The target is a HEPN domain-containing protein from Nitrobacteraceae: MDDDGFLKLTEESNSFSLPQKFERFLVPRPPDMSDEQSLHFYAFSYERAFEQLAERASERWPGGGLLQLPLFYLARHSIELHIKWVIDEFGKYTGEAGLTSGHDLLALWREMQRQFVIAGMPAEEEWGEHCERLIRHMHQMDPTGEMFRYPHDRKGKPFQYTYVEFKGLEKAHHNVTLYCGASLDVLSEYRPY

The starting design is a 63-residue minibinder: MRKRRRIKLMQAVKEQMEEYKEAIKELEDDDDDDSYEVVYELKRLADRLKFVLYFLKILLKRQ

This is the structural model for those sequences.
């Protein structure tokens, strides 16, 4: 039994077990947690994550410059989720289902504005035009949404080196997400008709 | 009737915004994590109501 000593060692190494939670950290949700399986919850979760990370970066925490990539990713994803949430809710109201698939931020913004027109929300107004310019800027610089997640595109070509103006990003995220949320408040609680 | 209703809606938004501001004042001195998150949400909601007023002002002018 050449394996008695080896088997003992393997059994002793197996005594260093991790709790099941460490080995299975992706746990299925209970079936009655539908509120957290929503665009609203996801949009708020990513919004909050961006705001907290931005707050730490603004305090000159070590690695503030190193945080620009995840800060942009979180901001862009938060904005995308807010726009998709608005499209979905307005589509329920208007009866015209909106396109919420994909990651083309400018196409999503245009779809949201289409829903605004159908629902009788203001169009071509100063704050919406400001937010649209912010969305166009993000889209022009990162049309696929990959530039701040990967150093090279899918063909192996490096993305153009770009840095984030922190205060500008923070303000853009603030303005766009609140614009989206306020449109939903008008739709759901403060309807003018 | 629609213009009067929109003015009442704007007044209701302003009242809600003042309620959030009062709640913020009552909670700002607390330094625990739960109070911080509630104050964050109240500030965000108060700021969001400014955009609601903006939208309502435009809709009212369509008269």
């Amino acid at each position: 039994m050449d394996d008695d000593g080896f088997l003992k060692l393997t059994e002793e190494s197996n005594s260093f077990s991790l709790p099941q939670k460490f080995e299975r950290f992706l746990v299925p949700r209970p079936p009655d947690m539908s509120d957290e399986q929503s665009l609203h919850f996801y949009a708020f979760s990513y919004e909050r994550a961006f705001e907290q990370l931005a707050e730490r970066a603004s305090e000159r925490w070590p690695g503030g410059g190193l945080l620009q990539l995840p800060l942009f990713y979180l901001a862009r994803h938060s904005i995308e989720l807010h726009i998709k949430w608005v499209i979905d809710e307005f589509g329920k109201y208007t009866g015209e289902a909106g396109l919420t698939s994909g990651h083309d931020l400018l196409a999503l913004w245009r779809e949201m504005q289409r829903q605004f027109v159908i629902a009788g929300m203001p169009a071509e107004e100063e704050w919406g035009e400001h937010c649209e310019r912010l969305i166009r800027h993000m889209h022009q610089m990162d049309p696929t949404g990959e530039m701040f997640r990967y150093p090279h595109d899918r063909k192996g070509k490096p993305f153009q080196y770009t840095y984030v103006e922190f205060k500008g990003l923070e303000k853009a995220h603030h303005n766009v997400t609140l614009y989206c949320g306020a449109s939903l408040d008008v739709l759901s609680e403060y309807r003018p008709y | 009737m629609r213009k009067r209703r929109r003015i009442k809606l704007m007044q209701a938004v302003k009242e809600q915004m003042e309620e959030y501001k009062e709640a913020i004042k009552e909670l700002e001195d607390d330094d625990d994590d739960d109070s911080y998150e509630v104050v964050y949400e109240l500030k965000r909601l108060a700021d969001r109501l400014k955009f609601v007023l903006y939208f309502l002002k435009i809709l009212l002018k369509r008269q």

The binder has two helices, and the second makes most of the starting contacts. Its early turns meet target F44, E47, R48 and E51. Its later turns lie along the target helix bearing L178, A182, D185 and V186, beside P122, E125 and W127. The first helix touches target Y190 and P192. All structures and binding effects described here come from computation, not from measurement.

Trial 1 swaps R48→K, F55→L and R62→M into the working design, at first the starting sequence, with no appreciable change in predicted binding. Binder K48 keeps the salt bridge to target D185. L55 still covers target P122, A182 and V186, though it misses M121 and Y179, and M62 trades a hydrogen bond to the target G120 backbone for packing against P122. The mutations are not kept.

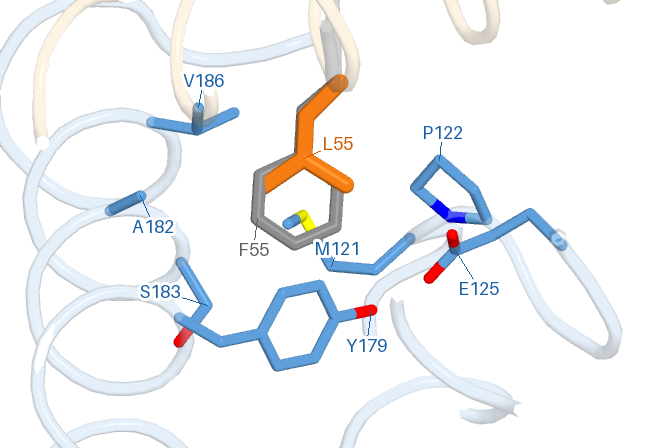
Binder F55→L near target M121, P122, Y179, A182 and V186, with the old side chain gray, the new one orange and target residues blue. Throughout, dashed lines are the polar contacts of just the one model drawn; the discussion ignores those that don't recur across predictions.

Trial 2 pairs Y40→A with R48→K, and computed affinity declines. The variant cannot be placed reliably on the target. Binder Y40 normally lies against target F44, R48 and E51 and hydrogen-bonds to E47, all probably beyond the reach of alanine. Since K48 was tolerated in trial 1, the lost tyrosine is the likelier cause.

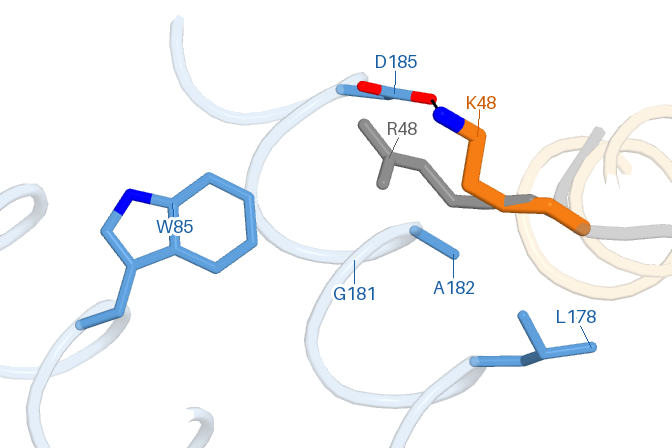
Binder R48→K beside target L178, G181, A182 and D185.

In trial 3, E37→W, L56→I and R62→F are predicted to weaken the interface, and the binding geometry becomes uncertain. Binder E37 had formed a salt bridge with target R48 and a hydrogen bond with Q52, and tryptophan has no charge to offer there. Phenylalanine cannot repeat the hydrogen bond of binder R62, while L56 had only grazed the target. Their separate effects are unknown.

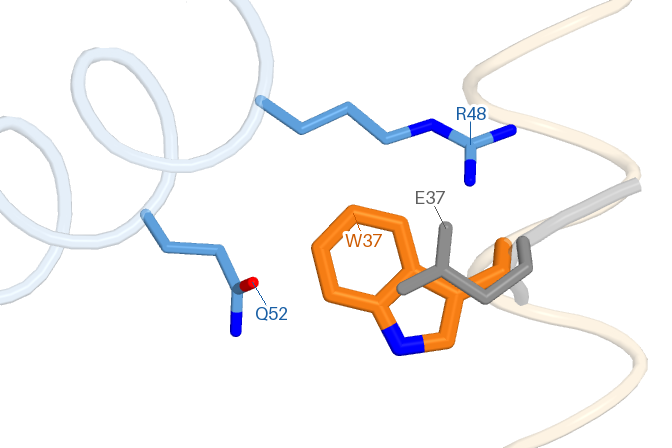
Binder E37→W beside target R48 and Q52.

Trial 4 introduces Y40→R, R48→K and F55→L, leaving modelled binding about the same. Binder R40 gives up the tyrosine contacts and brings a positive charge near target R48. K48 again pairs with target D185, and L55 retains most of the nonpolar contacts. Tyrosine at position 40 is thus not indispensable, although the contacts do not explain why arginine is tolerated. The working design stays unchanged.

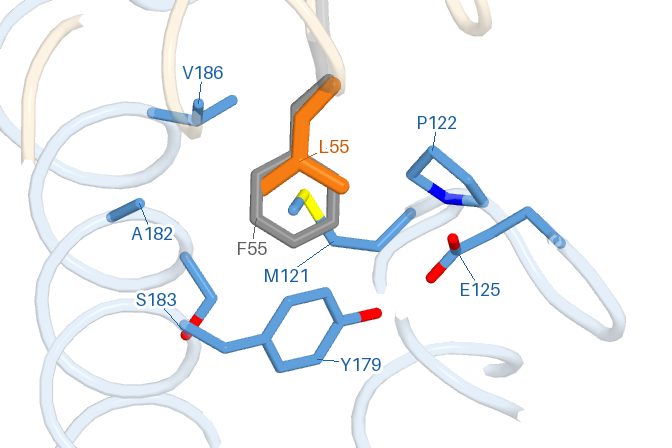
Binder F55→L among target P122, Y179, A182, S183 and V186.

Trial 5 tests E37→Y and L59→Y, and computed affinity falls steeply, with no dependable structure for the complex. The binder again loses its charged partner for target R48. Binder L59 had rested on target P122 and P192, nonpolar surroundings in which a tyrosine hydroxyl might lack a partner. Either mutation could be responsible.

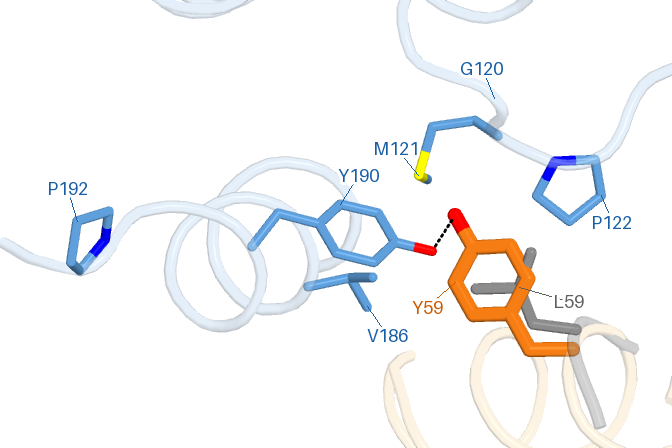
Binder L59→Y near target M121, P122, V186, Y190 and P192.

In trial 6, Y54→W, F55→N and I58→V are predicted to weaken the interface severely. No clear binding arrangement emerges. Binder Y54 had packed against target E125 and W127, with hydrogen bonds to E125 and the backbone of E126 and W127, and tryptophan changes both its shape and its polar group. Asparagine at 55 would put an amide on a largely hydrophobic patch, and valine shortens the side chain that covered target P122.

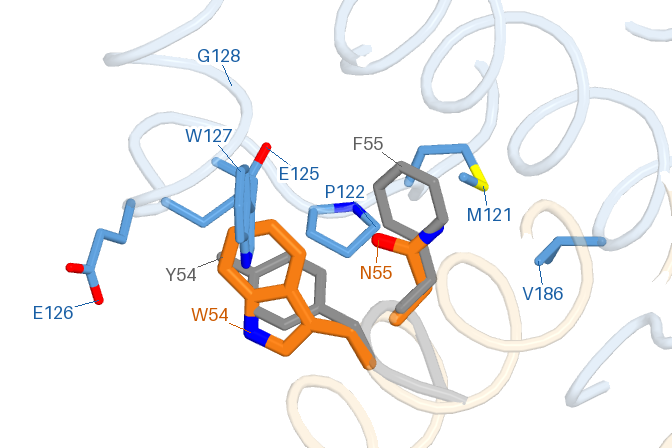
Binder F55→N and Y54→W, overlaid on the working design's pose, near target P122, E125, W127 and V186.

Trial 7 brings in V52→F and Y54→P, which greatly impair predicted binding and leave the binder's placement unresolved. Binder V52 sits against target A182, D185, V186 and Y190, where a phenyl ring may be too bulky. Proline removes the contacts of the tyrosine ring and, lacking a backbone NH, probably distorts the helix too.

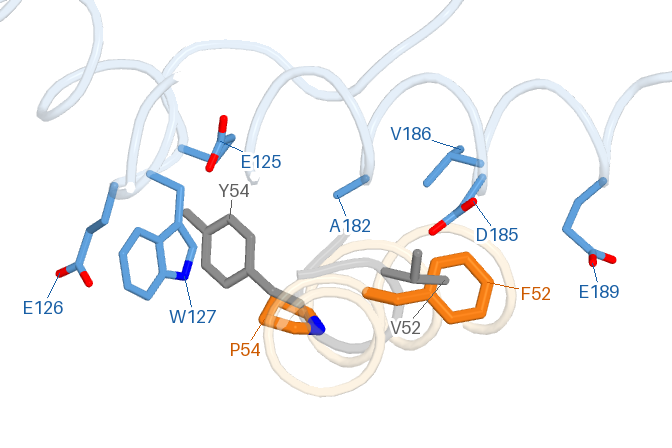
Binder V52→F and Y54→P near target E125, W127, A182, D185 and V186.

Trial 8 combines Y40→N, E41→W and R44→W, and modelled affinity drops, without a trustworthy pose. Binder E41 had scarcely met the target, but binder R44 had packed on target F44 and formed a salt bridge with E47. With Y40 also replaced, target E47 loses both its original partners, a plausible reason for the decline.

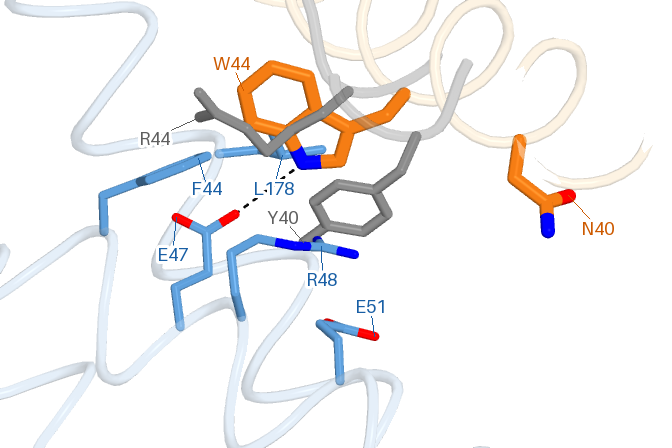
Binder R44→W and Y40→N near target F44, E47, R48 and E51.

In trial 9, R5→N, V13→S, E41→R and F55→Y weaken the computed interface sharply, and the complex is poorly defined. Binder R5 and E41 were marginal contacts. Serine reduces the nonpolar surface that binder V13 offered target Y190, while tyrosine may bury a hydroxyl near target A182 and V186. No one mutation can be singled out.

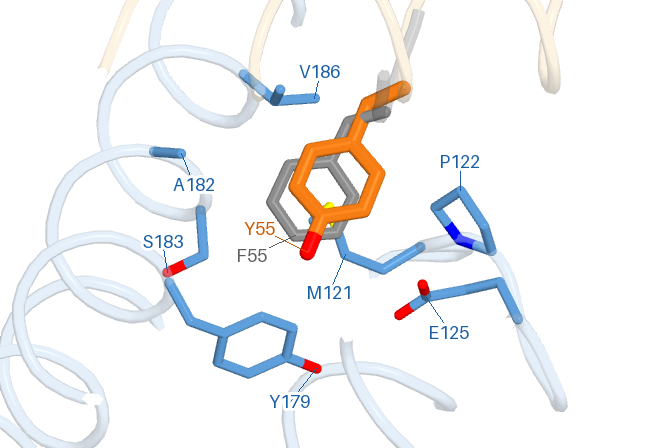
Binder F55→Y among target M121, P122, Y179, A182 and V186.

Trial 10 makes V52→A and Y54→F, which are expected to impair binding heavily. Their new contacts cannot be established. Alanine would cover less of target A182 and V186, and phenylalanine keeps the ring at 54 but lacks its hydrogen-bonding hydroxyl. Both smaller and larger residues at 52 have now fared badly, but always alongside a change to Y54.

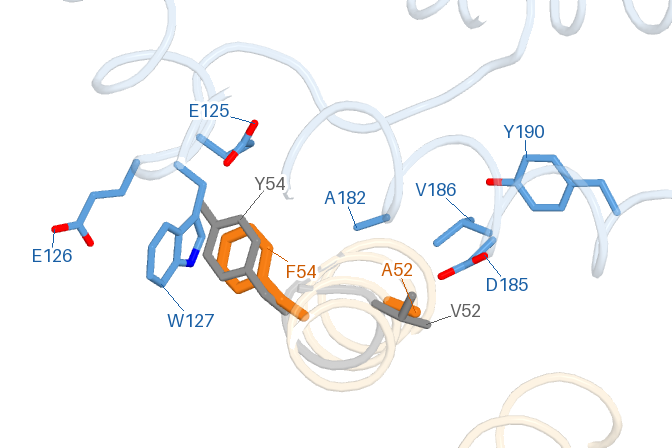
Binder Y54→F and V52→A near target E125, W127, A182 and V186.

Trial 11 tests Y36→W, Y54→G and L56→V, and predicted affinity falls far below that of the working design. Again there is no convincing complex. Binder Y36 had hydrogen-bonded to target E55, and L56 had only brushed Y190 and P192. Glycine removes the whole side chain facing target W127 and favors helix poorly. The repeated losses suggest that Y54 matters, although it never changes alone.

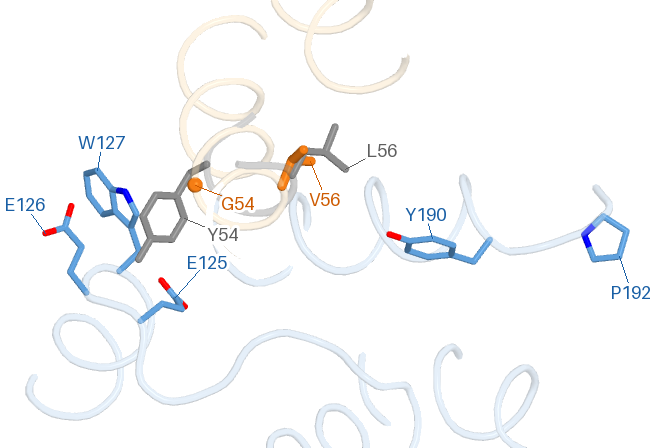
Binder Y54→G and L56→V near target E125, W127, Y190 and P192.

In trial 12, R6→L, E37→Y and F55→L weaken the modelled interface, leaving the pose in doubt. Leucine cannot make the hydrogen bond from binder R6 to the target P192 backbone. L55 has been tolerated before, whereas every variant lacking E37 has declined, which casts suspicion on the lost salt bridge to target R48.

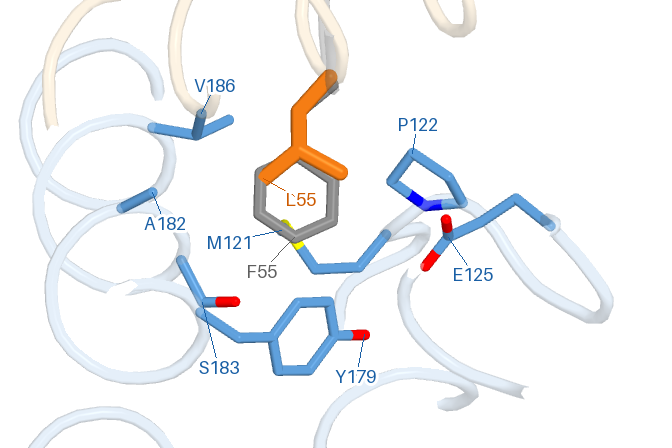
Binder F55→L near target M121, P122, A182 and V186.

Trial 13 introduces R48→K, F51→I, F55→L and L59→F, and predicted binding rises greatly. Binder K48 holds target D185, and I51 meets the same W127, L178, Y179 and A182 as the ring it replaces. L55 now touches target E125, A182 and V186, while F59 spreads across G120, M121, P122, V186 and Y190. Binder R62 moves its hydrogen bond to the target A123 backbone, and Y54 loses its bond to E125, so that bond appears dispensable.

Because K48 and L55 brought no gain earlier, I51, F59 or the combination probably accounts for this one. The smaller residue at 55 may make room for a ring one turn along the helix. All four mutations enter the working design.

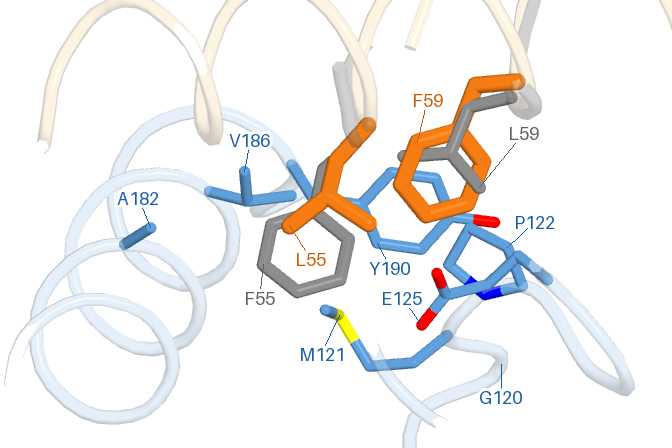
Binder F55→L and L59→F near target M121, P122, E125, V186 and Y190.

Trial 14 applies Q16→E, E41→I and L49→N, and computed affinity improves. Binder position 16 has no lasting target contact before or after, and position 49 only skims target D185. Binder E41, which in the working design pairs with target R48, gives way to an isoleucine with no stable contact. The contacts do not explain the gain. All three mutations are carried forward.

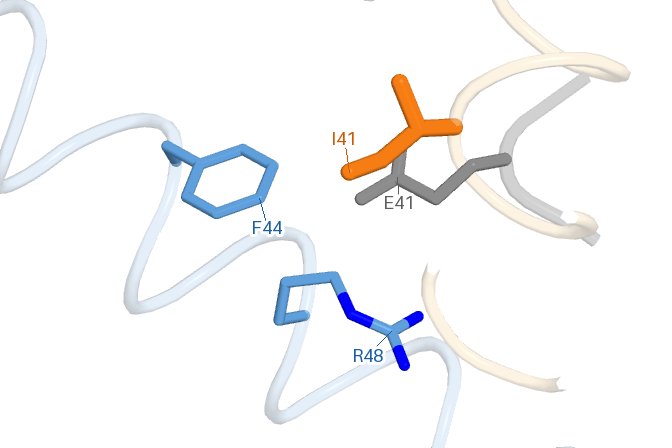
Binder E41→I near target F44 and R48.

In trial 15, R6→L and L56→Y are predicted to strengthen the interface. Binder R6 by now makes little contact, whereas L6 packs against target Y190, as does neighboring L9. Y56 keeps the contact with target Y190 and adds V186, although binder L55 loses A182. Fuller burial of Y190 is a plausible benefit, and the result shows that L6, also present in trial 12, can belong to an improved design. Both mutations are kept.

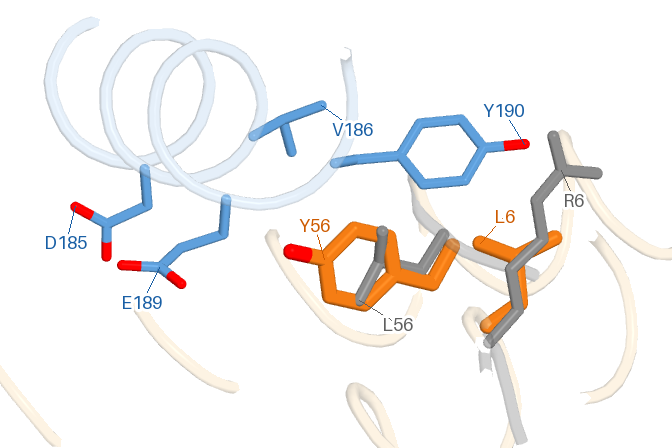
Binder L56→Y and R6→L near target V186, E189 and Y190.

Trial 16 swaps in K3→A, D30→A and Y36→K, boosting predicted binding. None of the new side chains touches the target consistently, and the hydrogen bond from binder Y36 to target E55 disappears. The gains lie elsewhere: binder Y20 packs on target F25, A23 packs on F22, and E26 forms a salt bridge with K21. The mutations may act indirectly, by changing how the binder sits against this additional surface. They join the working design.

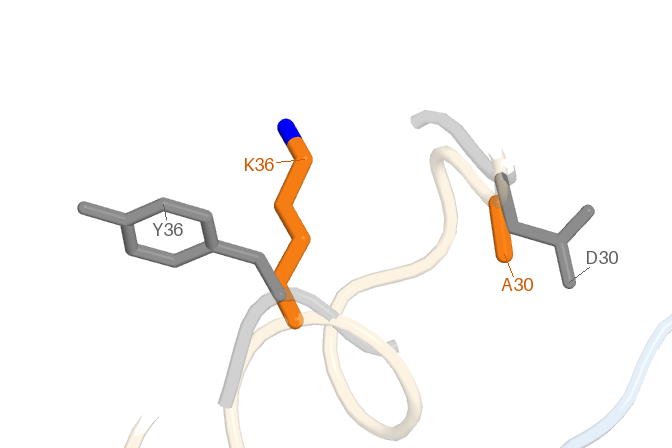
Binder Y36→K and D30→A, with the previous binder overlaid on the new pose and no target residue near enough to draw.

Trial 17 tests R44→W, K48→H and R62→K, and modelled affinity drops steeply, with no reliable pose. Binder R44 had paired with target E47 and hydrogen-bonded to T177. Histidine, short and mostly uncharged, is a poor substitute for K48 opposite target D185, and lysine may not reproduce the bonds from R62 to the target A123 and E124 backbone. Losing two salt bridges together is a likely cause, and the mutations are discarded.

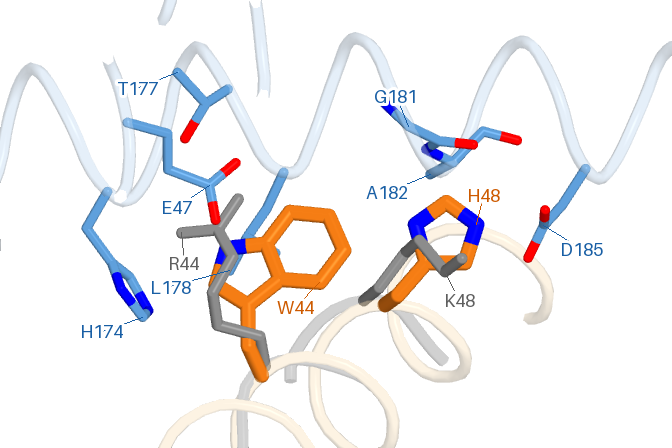
Binder R44→W and K48→H, overlaid on the working design's pose, near target E47, T177, L178 and D185.

The best design is the product of trial 16, predicted to bind far better than the start and with a confidently modelled interface: MRARRLIKLMQAVKEEMEEYKEAIKELEDADDDDSKEVVYILKRLADKNKIVLYLYKIFLKRQ

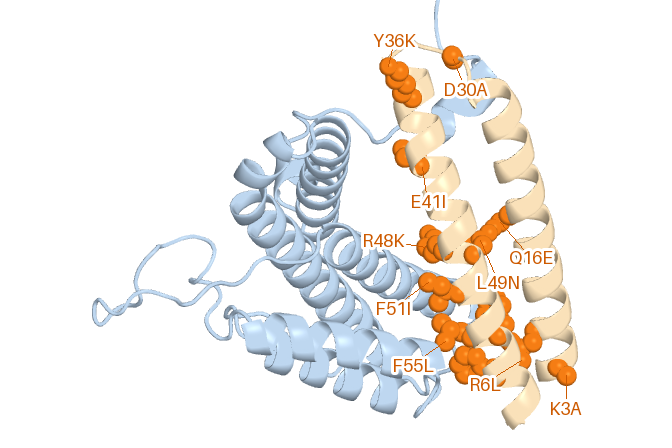
The final complex, with the target pale blue, the binder pale orange and side chains that differ from the start shown as orange spheres.

For this target, the predictions favor a hydrophobic helical face flanked by matched charges. Binder I51, V52, L55 and F59 cover the surface formed by target W127, L178, A182, V186 and P122, with aliphatic residues at the first three positions and a phenyl ring at 59. Tyrosine is favored at 54, against target E125 and W127, while L6, L9 and Y56 gather around target Y190. A second nonpolar patch, target L18, F22, F25 and L26, is met in the final model by binder Y20, A23, L27, V38, I41, L42 and L45.

At the edges, the predictions favor glutamate at binder 37 for target R48, arginine at 44 for target E47, and lysine or arginine at 48 for target D185. Binder Y40 and R62 add hydrogen bonds but appear more replaceable. They disfavor removing those charge pairs, replacing Y54, resizing V52, or adding polar groups at 55 and 59. Since every trial changes several residues, these preferences are best supported as combinations.